Researcher: An isoleucine on a loop of the damage-inducible protein CinA, from Pseudomonadota, lies at the heart of this site, where a nanobody meets it.

Target sequence: MSSHLNLTLAAKNLGHFLNTTHMRLVTAESCTGGWLGQCITDISGSSAWYDRGFITYSNAAKTDMLQVQAETIERFGAVSAEVARQMTQGALQNSLADYAIAITGVAGPTGGTTEKPVGTVYIAWQKRTQLAHVTLEYFIGNRQEIRQQAVYTALNLIPAELSAIKSA

Starting nanobody: QVQLQESGGGLVQAGGSLRLSCAASGSFFSILASGWYRQAPGKEREFVAGISRSGIKSYADSVKGRFTISRDNDTVYLQMNSLKPEDTAVYYCAAIAPPPSNGDRVGMYWGQGTQVTVSS

Predicted structure:
């Protein structure tokens, strides 16, 4: 209940920023399975600032839809800064958007390793023609809580970055 | 290795409050995430609250509005207000941290648990 309302506020804030700057967003999701796009499309009028979302749940989908290099997945794993960057780059290249947000991580309850335990999530954002920014987060919770925290983080990255710049 | 020690459990009347603490000690680079789980007799261990590396807090639906997680350095806290008999459980601290050894391995570490009993 309260977590859903918190996601709604985050999505509204992102939409306000994108609307006022006349920018459009594309999303690329793995472990969150479309939840980010759902939060965005829950906002009335989001078609003015949201272009499309990619659900690249499998490694093949990352390669086929977003041109993530198979060698990058092999070398660094699908849950990595390198793949997250390629996901935003591919999302921008396959869309009309000005900003991309990508999420790849281990939501559990299985699939963790000693290097990337359950709760490891990389979230990237990228403005077209600029280098991607990637953050690494570790979330504690069950599968749904980890995915929710990842979506919340993703919704807040772009507005938070711009607020930090203004305050500097 | 990371060692977690819970404190602050005990017996409390329904509607009362308790504050749990979890101190981390041993050799580690940093705590990357911290949280609380609980296990009532005959039930599976369930997530209660978590705080991420960047300070993002998450709560199970059953405790939202009543419990607050916070962190100060390597100590994580759980403030439990408006306690109900169904909150009775052993509460376990959990943390994600790299070991101090060579390599980039990250593990989830658990405390031994502290009993919380809420009487009606």
């Amino acid at each position: 209940m309260s977590s859903h309302l918190n996601l709604t506020l985050a999505a509204k804030n992102l939409g306000h920023f994108l609307n006022t700057t006349h920018m459009r967003l594309v999303t690329a999701e793995s472990c969150t399975g479309g939840w980010l796009g759902q939060c965005i499309t829950d906002i009335s009028g989001s078609s003015a600032w949201y272009d499309r979302g990619f659900i690249t749940y499998s490694n093949a989908a990352k390669t086929d839809m977003l041109q993530v290099q198979a060698e990058t997945i092999e070398r660094f794993g699908a849950v990595s800064a390198e793949v997250a960057r390629q996901m935003t780059q591919g999302a921008l290249q396959n869309s009309l958007a000005d900003y991309a947000i990508a999420i790849t991580g281990v939501a559990g309850p299985t699939g963790g390793t000693t290097e990337k335990p359950v709760g490891t999530v990389y979230i990237a954002w990228q403005k077209r023609t600029q280098l991607a920014h990637v953050t690494l987060e570790y979330f504690i919770g069950n599968r749904q809580e980890i995915r929710q925290q990842a979506v919340y983080t993703a919704l807040n990255l772009i507005p938070a970055e711009l607020s930090a710049i203004k305050s500097a | 290795q990371v060692q977690l020690q819970e404190s602050g459990g005990g017996l409390v009347q329904a509607g009362g409050s308790l504050r749990l603490s979890c101190a981390a000690s041993g050799s580690f680079f940093s705590i990357l995430a911290s949280g609380w789980y609980r296990q009532a007799p005959g039930k599976e261990r369930e997530f209660v609250a978590g705080i991420s590396r960047s300070g993002i807090k998450s709560y199970a639906d059953s405790v939202k509005g009543r419990f607050t997680i916070s962190r100060d350095n390597d100590t994580v806290y759980l403030q439990m207000n408006s306690l109900k008999p169904e909150d009775t459980a052993v509460y376990y601290c959990a943390a994600i941290a790299p070991p101090p050894s060579n390599g980039d391995r990250v593990g989830m570490y658990w405390g031994q648990g502290t009993q919380v009993t809420v009487s009606s």

Numbering each chain sequentially, with no antibody scheme, how do they fit together?

Modeller: Every structure and outcome here is computed, so these are plausible estimates and not measurements. The binder's Ala33, Tyr37, Phe47 and Ile96 surround that isoleucine, the target's Ile140. Binder CDR2 lies across the target's Glu137–Phe139 strand and Gln149 helix, while CDR3 reaches the Thr114–Pro117 loop.

Researcher: Does the binder change p.Ile96Trp leave binding unchanged?

Modeller: No, predicted binding falls sharply. Ile96 in CDR3 rests against the target's Tyr138 and Ile140, whereas the tryptophan candidate cannot be placed reliably. Its rigid double ring is probably too bulky.

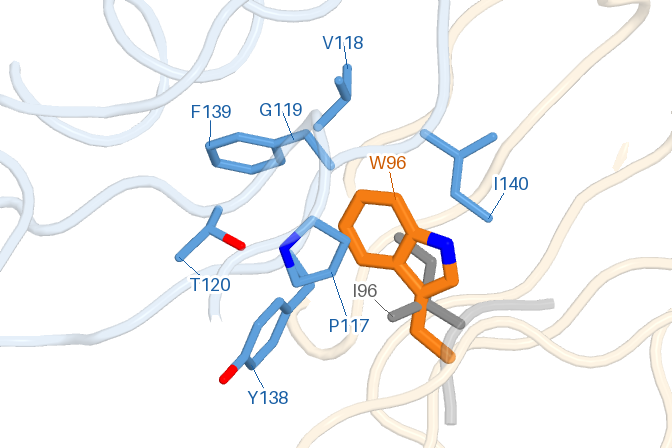
Here p.Ile96Trp appears near target Tyr138 and Ile140, with the old side chain gray, the new one orange and target residues blue. Dashes in these pictures mark polar contacts in a single prediction; the discussion ignores those that don't recur across predictions.

Researcher: Is the effect of p.Ala33Leu + p.Ile56Leu + p.Asp104Phe positive, negative or null?

Modeller: Strongly negative, as modelled, with no dependable pose. Ala33 sits against target Tyr138 and Ile140, Ile56 lies on the helix, and Asp104 only grazes the Thr114 loop. Leucine may overfill the alanine's space, but no change is isolated.

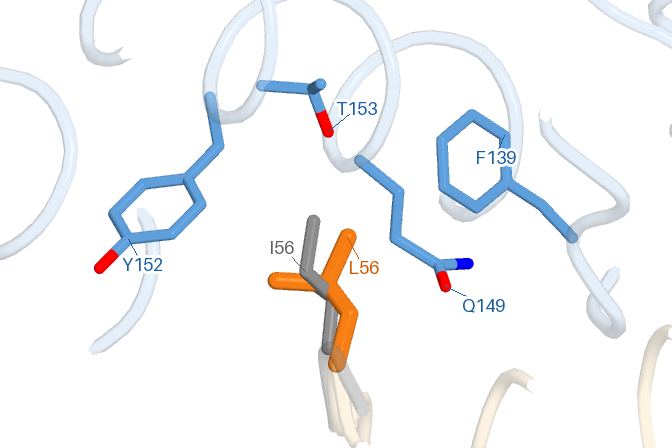
The p.Ile56Leu change, laid onto the earlier pose, near target Gln149, Tyr152 and Thr153.

Researcher: Is the binder improved by p.Ile56Val + p.Lys57Thr + p.Val106Ile?

Modeller: It appears so in the prediction, and all three carry forward. The shorter Val56 keeps target Gln149 and Tyr152, trading Thr153 for Leu5, and Thr57 makes faint contact where lysine had none that lasted. Ile106 keeps the backbone hydrogen bond to target Thr114 and the contact with Pro117, and adds Tyr138. Binder Ser58 also gains target Glu145. Better hydrophobic fit may explain it, though credit cannot be divided.

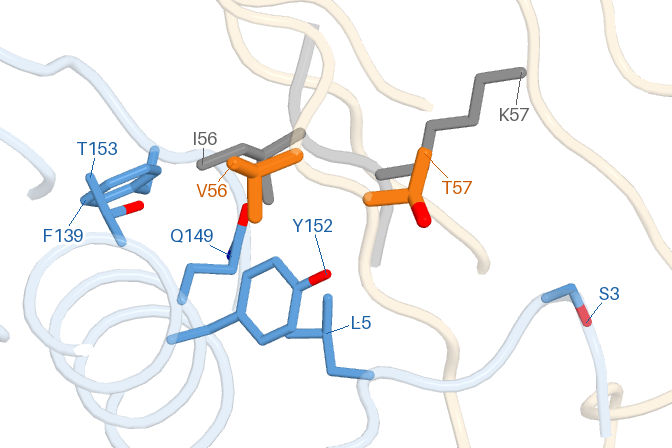
The p.Ile56Val + p.Lys57Thr changes near target Leu5, Gln149 and Tyr152.

Researcher: With p.Ser52Phe + p.Ser58Thr + p.Asp104Asn, does the binder become less sticky?

Modeller: Yes, much less by prediction, and no trustworthy pose emerges. Ser52 touches target Phe139, Ser58 meets Glu145 and Gln149, and Asp104 is peripheral. The phenylalanine adds the most bulk, making it the suspect.

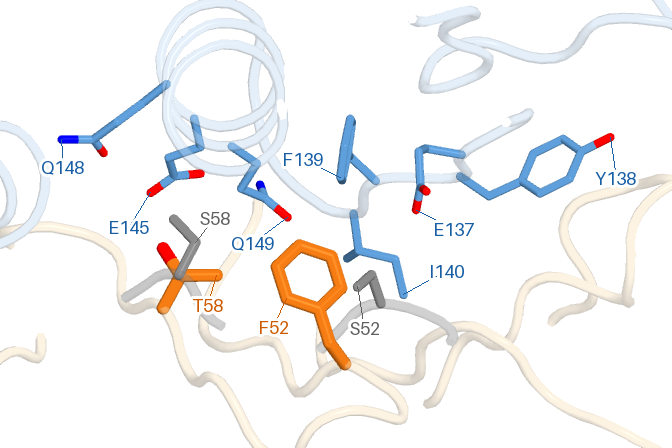
The p.Ser52Phe + p.Ser58Thr changes near target Phe139, Glu145 and Gln149.

Researcher: Does p.Leu32Val leave binding as it is?

Modeller: No, computed binding goes down. Both CDR1 side chains touch target Tyr138, so the contacts do not explain it. The shorter valine may cover less of the ring.

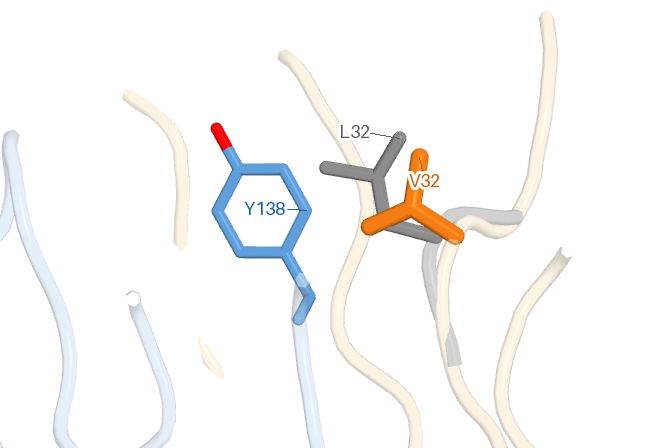
The p.Leu32Val change beside target Tyr138.

Researcher: Is p.Thr57Ile + p.Ser58Val + p.Asp104Arg positive, negative or null for affinity?

Modeller: About null in the prediction, so the best design so far stays. Val58 meets target Glu145 and Gln149 as serine does. Positions 57 and 104 remain marginal, even with the charge at 104 reversed.

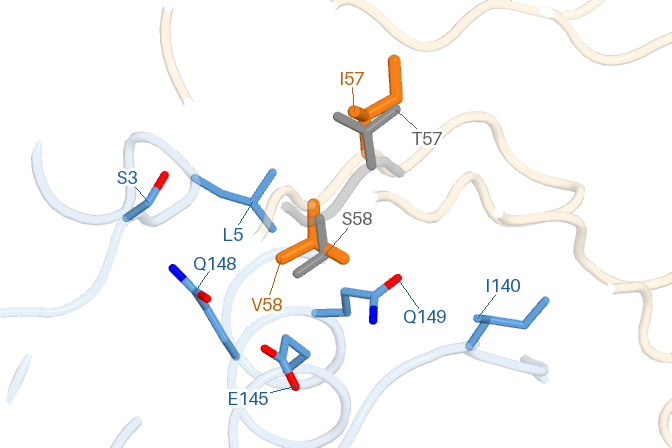
The p.Thr57Ile + p.Ser58Val changes near target Leu5, Glu145 and Gln149.

Researcher: Does p.Asp104Ser improve the binder?

Modeller: It appears not; predicted binding hardly moves. Aspartate only brushes target Glu115 and serine has no lasting contact, so there seems little to gain or lose.

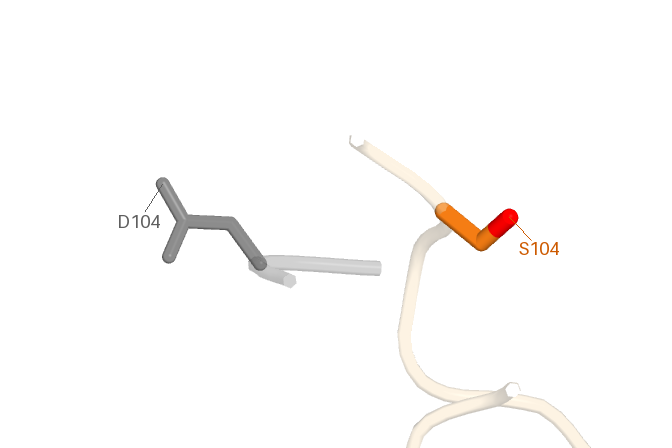
The p.Asp104Ser change, with the old binder laid onto the new pose and no target residue close enough to draw.

Researcher: Does p.Ser54Arg make it less sticky?

Modeller: No, it is predicted to be stickier, and this becomes the best design so far. Ser54, hydrogen-bonded to target Glu137 in the starting design, by now scarcely reaches it. Arginine lies along Glu137, forms a salt bridge with it and hydrogen-bonds to target Thr135. Its length and positive charge seem well matched to this acidic spot.

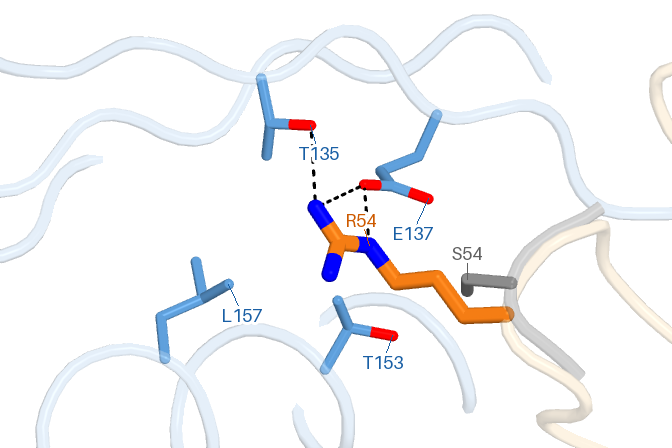
The p.Ser54Arg change beside target Thr135 and Glu137.

Researcher: Is binding unchanged by p.Phe29Ser + p.Ser58Thr + p.Ile96Arg?

Modeller: No, it is expected to drop. Position 29 has no steady contact either way, and Thr58 keeps the serine's partners. Arg96 keeps target Ile140, reaches Pro117 and hydrogen-bonds to the Val118 backbone, but loses Tyr138. Placing a charge among hydrophobic residues may cost more than that bond repays, though the other changes could contribute.

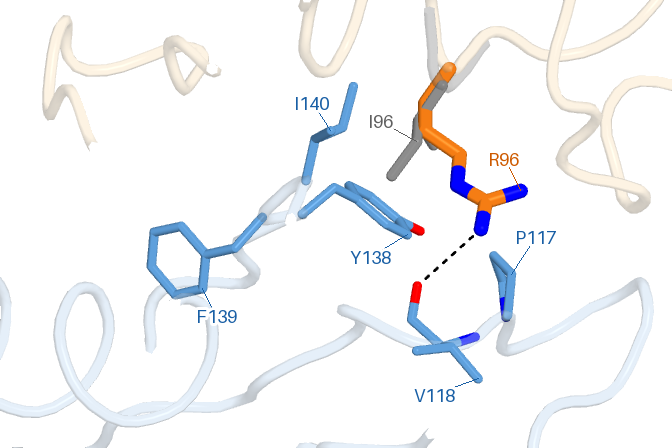
The p.Ile96Arg change near target Pro117, Val118, Tyr138 and Ile140.

Researcher: Is the effect of p.Ser58Tyr + p.Ile96Leu + p.Met108Leu positive, negative or null?

Modeller: Strongly negative in the prediction. Tyr58 adds target Leu5 and a hydrogen bond to Gln148, Leu96 trades Tyr138 for Pro117, and Leu108 loses methionine's faint touch on Ile140. The extra contacts do not rescue the candidate, and the tyrosine may be crowding the helix.

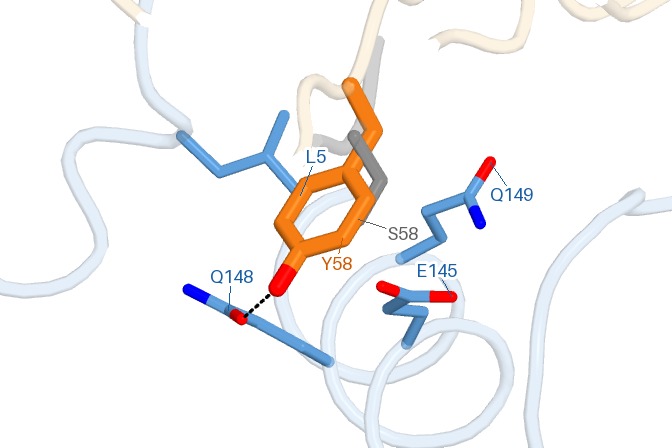
The p.Ser58Tyr change near target Leu5, Glu145, Gln148 and Gln149.

Researcher: Is the binder better with p.Arg54Glu + p.Ser58Asn + p.Arg105Lys?

Modeller: It appears not; modelled binding is far worse, and the pose is uncertain. Glutamate replaces the salt-bridging arginine with a charge that should repel target Glu137. That is a likely cause, though Asn58 also enlarges a helix contact. Arg105 only skims target Thr114.

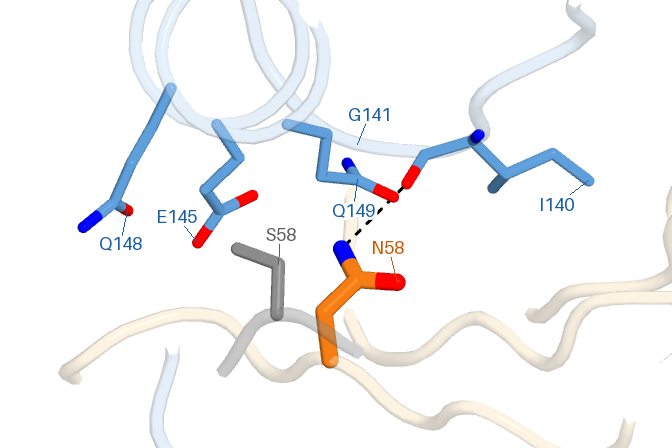
The p.Ser58Asn change near target Glu145, Gln148 and Gln149.

Researcher: With p.Leu32Phe, is it less sticky?

Modeller: No, about equally sticky by prediction, so leucine stays. Phenylalanine also lies against target Tyr138. Given the valine result, reach seems to matter more here than aromaticity.

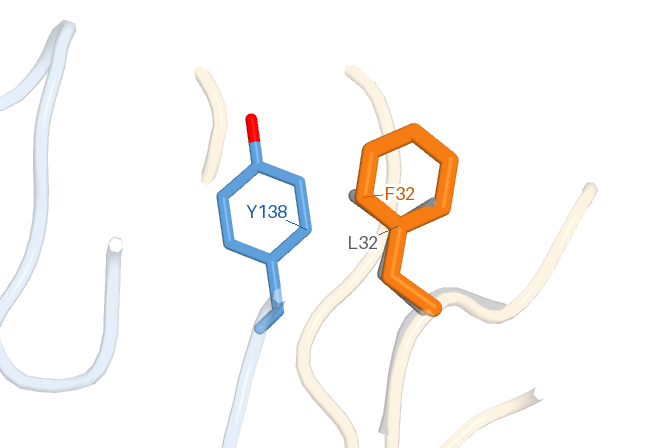
The p.Leu32Phe change beside target Tyr138.

Researcher: Does p.Ser58Gly leave binding unchanged?

Modeller: No, predicted binding goes up, and the glycine is kept. Contact with target Glu145 and Gln149 becomes slight, while binder Phe47 gains target Asn142. Removing the side chain may let the surfaces settle together, or free the backbone. Since valine was tolerated earlier in a combination, size alone is an incomplete explanation.

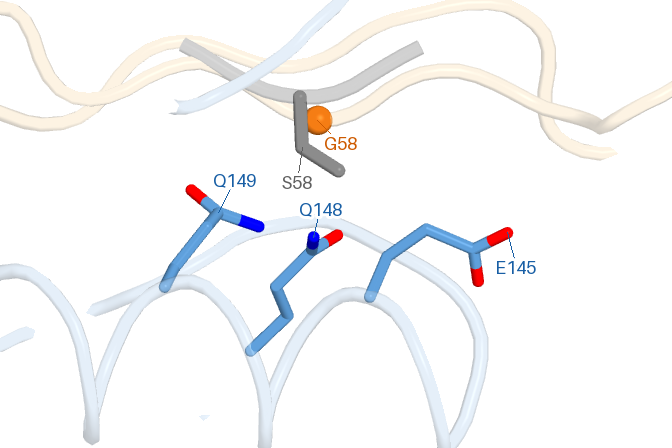
The p.Ser58Gly change near target Glu145, Gln148 and Gln149.

Researcher: Is p.Ser52Phe on its own positive, negative or null?

Modeller: Strongly negative, as computed, with no credible pose. Serine fits against target Phe139, where a ring apparently has no room. This change could alone account for the earlier loss with Phe52.

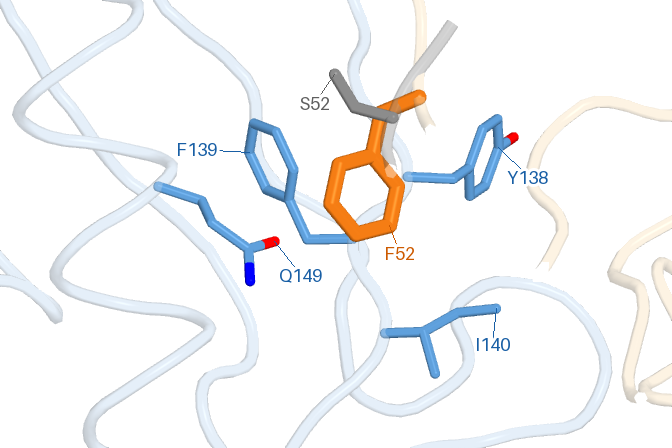
The p.Ser52Phe change near target Tyr138, Phe139 and Ile140.

Researcher: Is the binder improved by p.Arg53Lys + p.Arg54Gly + p.Gly58Val?

Modeller: It appears not; predicted binding worsens greatly. Gly54 gives up the bonds to target Glu137 and Thr135, and Lys53 loses a faint contact with Leu136. Val58 fills the space by the helix again, and binder Phe47 loses target Asn142. Two individually favorable residues are removed together, and both losses probably count.

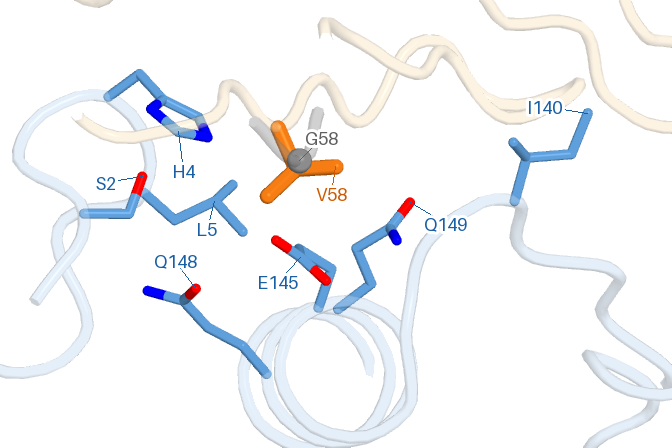
The p.Gly58Val change near target Glu145, Gln148 and Gln149.

Researcher: Does p.Ile96Met make it less sticky?

Modeller: No, expected stickiness is about the same, and isoleucine stays. Flexible, nonpolar methionine keeps target Tyr138 and Ile140 and adds Pro117. Binder Phe47 loses target Asn142, which suggests that contact is not essential.

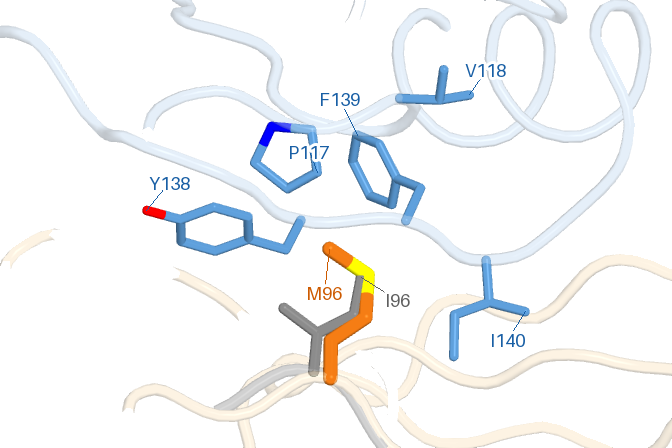
The p.Ile96Met change near target Pro117, Tyr138 and Ile140.

Researcher: Does p.Ile96Leu alone leave binding unchanged?

Modeller: Yes, essentially unchanged in the prediction, so it is not adopted. Leucine holds target Ile140 but not Tyr138, and binder Phe47 again loses target Asn142. The earlier loss with Leu96 therefore more likely involves Tyr58 or Leu108, and losing Tyr138 need not explain the Arg96 result.

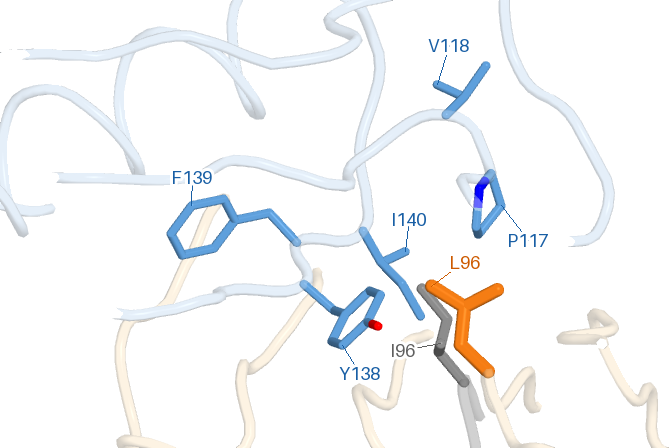
The p.Ile96Leu change near target Pro117, Tyr138 and Ile140.

Researcher: Is the effect of p.Gly35Leu + p.Arg53Leu + p.Arg105Val positive, negative or null?

Modeller: Strongly negative, as modelled, and the binder shifts. Its Ala33, Tyr37 and Phe47 all lose target Ile140, despite new contacts from Leu32 to target Leu136, Ser52 to Ile140 and Asp104 to Ala81. Leu53 loses touch with the target, and Val105 only skims it. Leu35 adds bulk where glycine borders Ile140 and may wedge the partners apart, though it is not isolated.

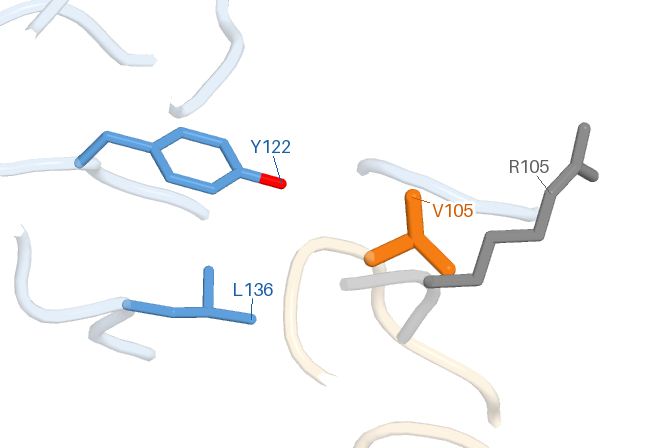
The p.Arg105Val change near target Tyr122 and Leu136, with the old binder laid onto the new pose.

Researcher: Which design comes out best overall?

Modeller: The one carrying p.Ser54Arg + p.Ile56Val + p.Lys57Thr + p.Ser58Gly + p.Val106Ile. It is predicted to bind far better than the start, with a confidently modelled interface.

Final sequence: QVQLQESGGGLVQAGGSLRLSCAASGSFFSILASGWYRQAPGKEREFVAGISRRGVTGYADSVKGRFTISRDNDTVYLQMNSLKPEDTAVYYCAAIAPPPSNGDRIGMYWGQGTQVTVSS

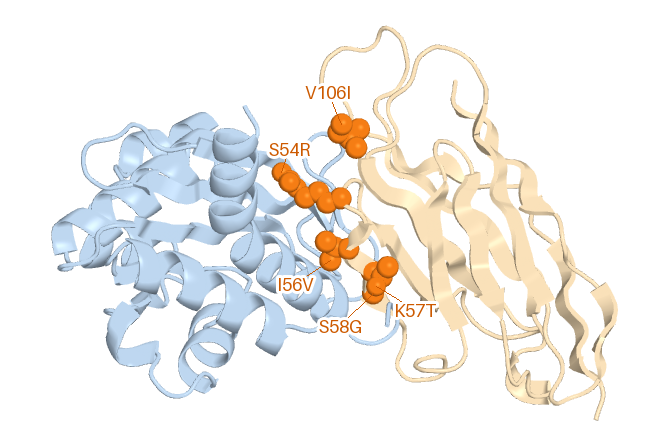
The final complex, with the target pale blue, the binder pale orange and side chains that differ from the start as orange spheres.

Researcher: So what does this target want from a binder?

Modeller: The predictions favor a close, largely hydrophobic cradle for target Ile140 and Tyr138: binder Ala33, Tyr37 and Phe47, a medium nonpolar side chain at 96, and leucine or phenylalanine at 32. Ile106 extends that surface while its backbone bonds to target Thr114. In CDR2 they favor a small residue at 52, arginine at 54 facing target Glu137, and glycine at 58, with Val56 against the helix. Position 104 seems to matter little.

They disfavor tryptophan at 96, phenylalanine at 52 and valine at 32. On weaker evidence from combined changes, they also argue against bulk at 33, 35 or 58, a charge at 96, and an acidic or absent side chain at 54.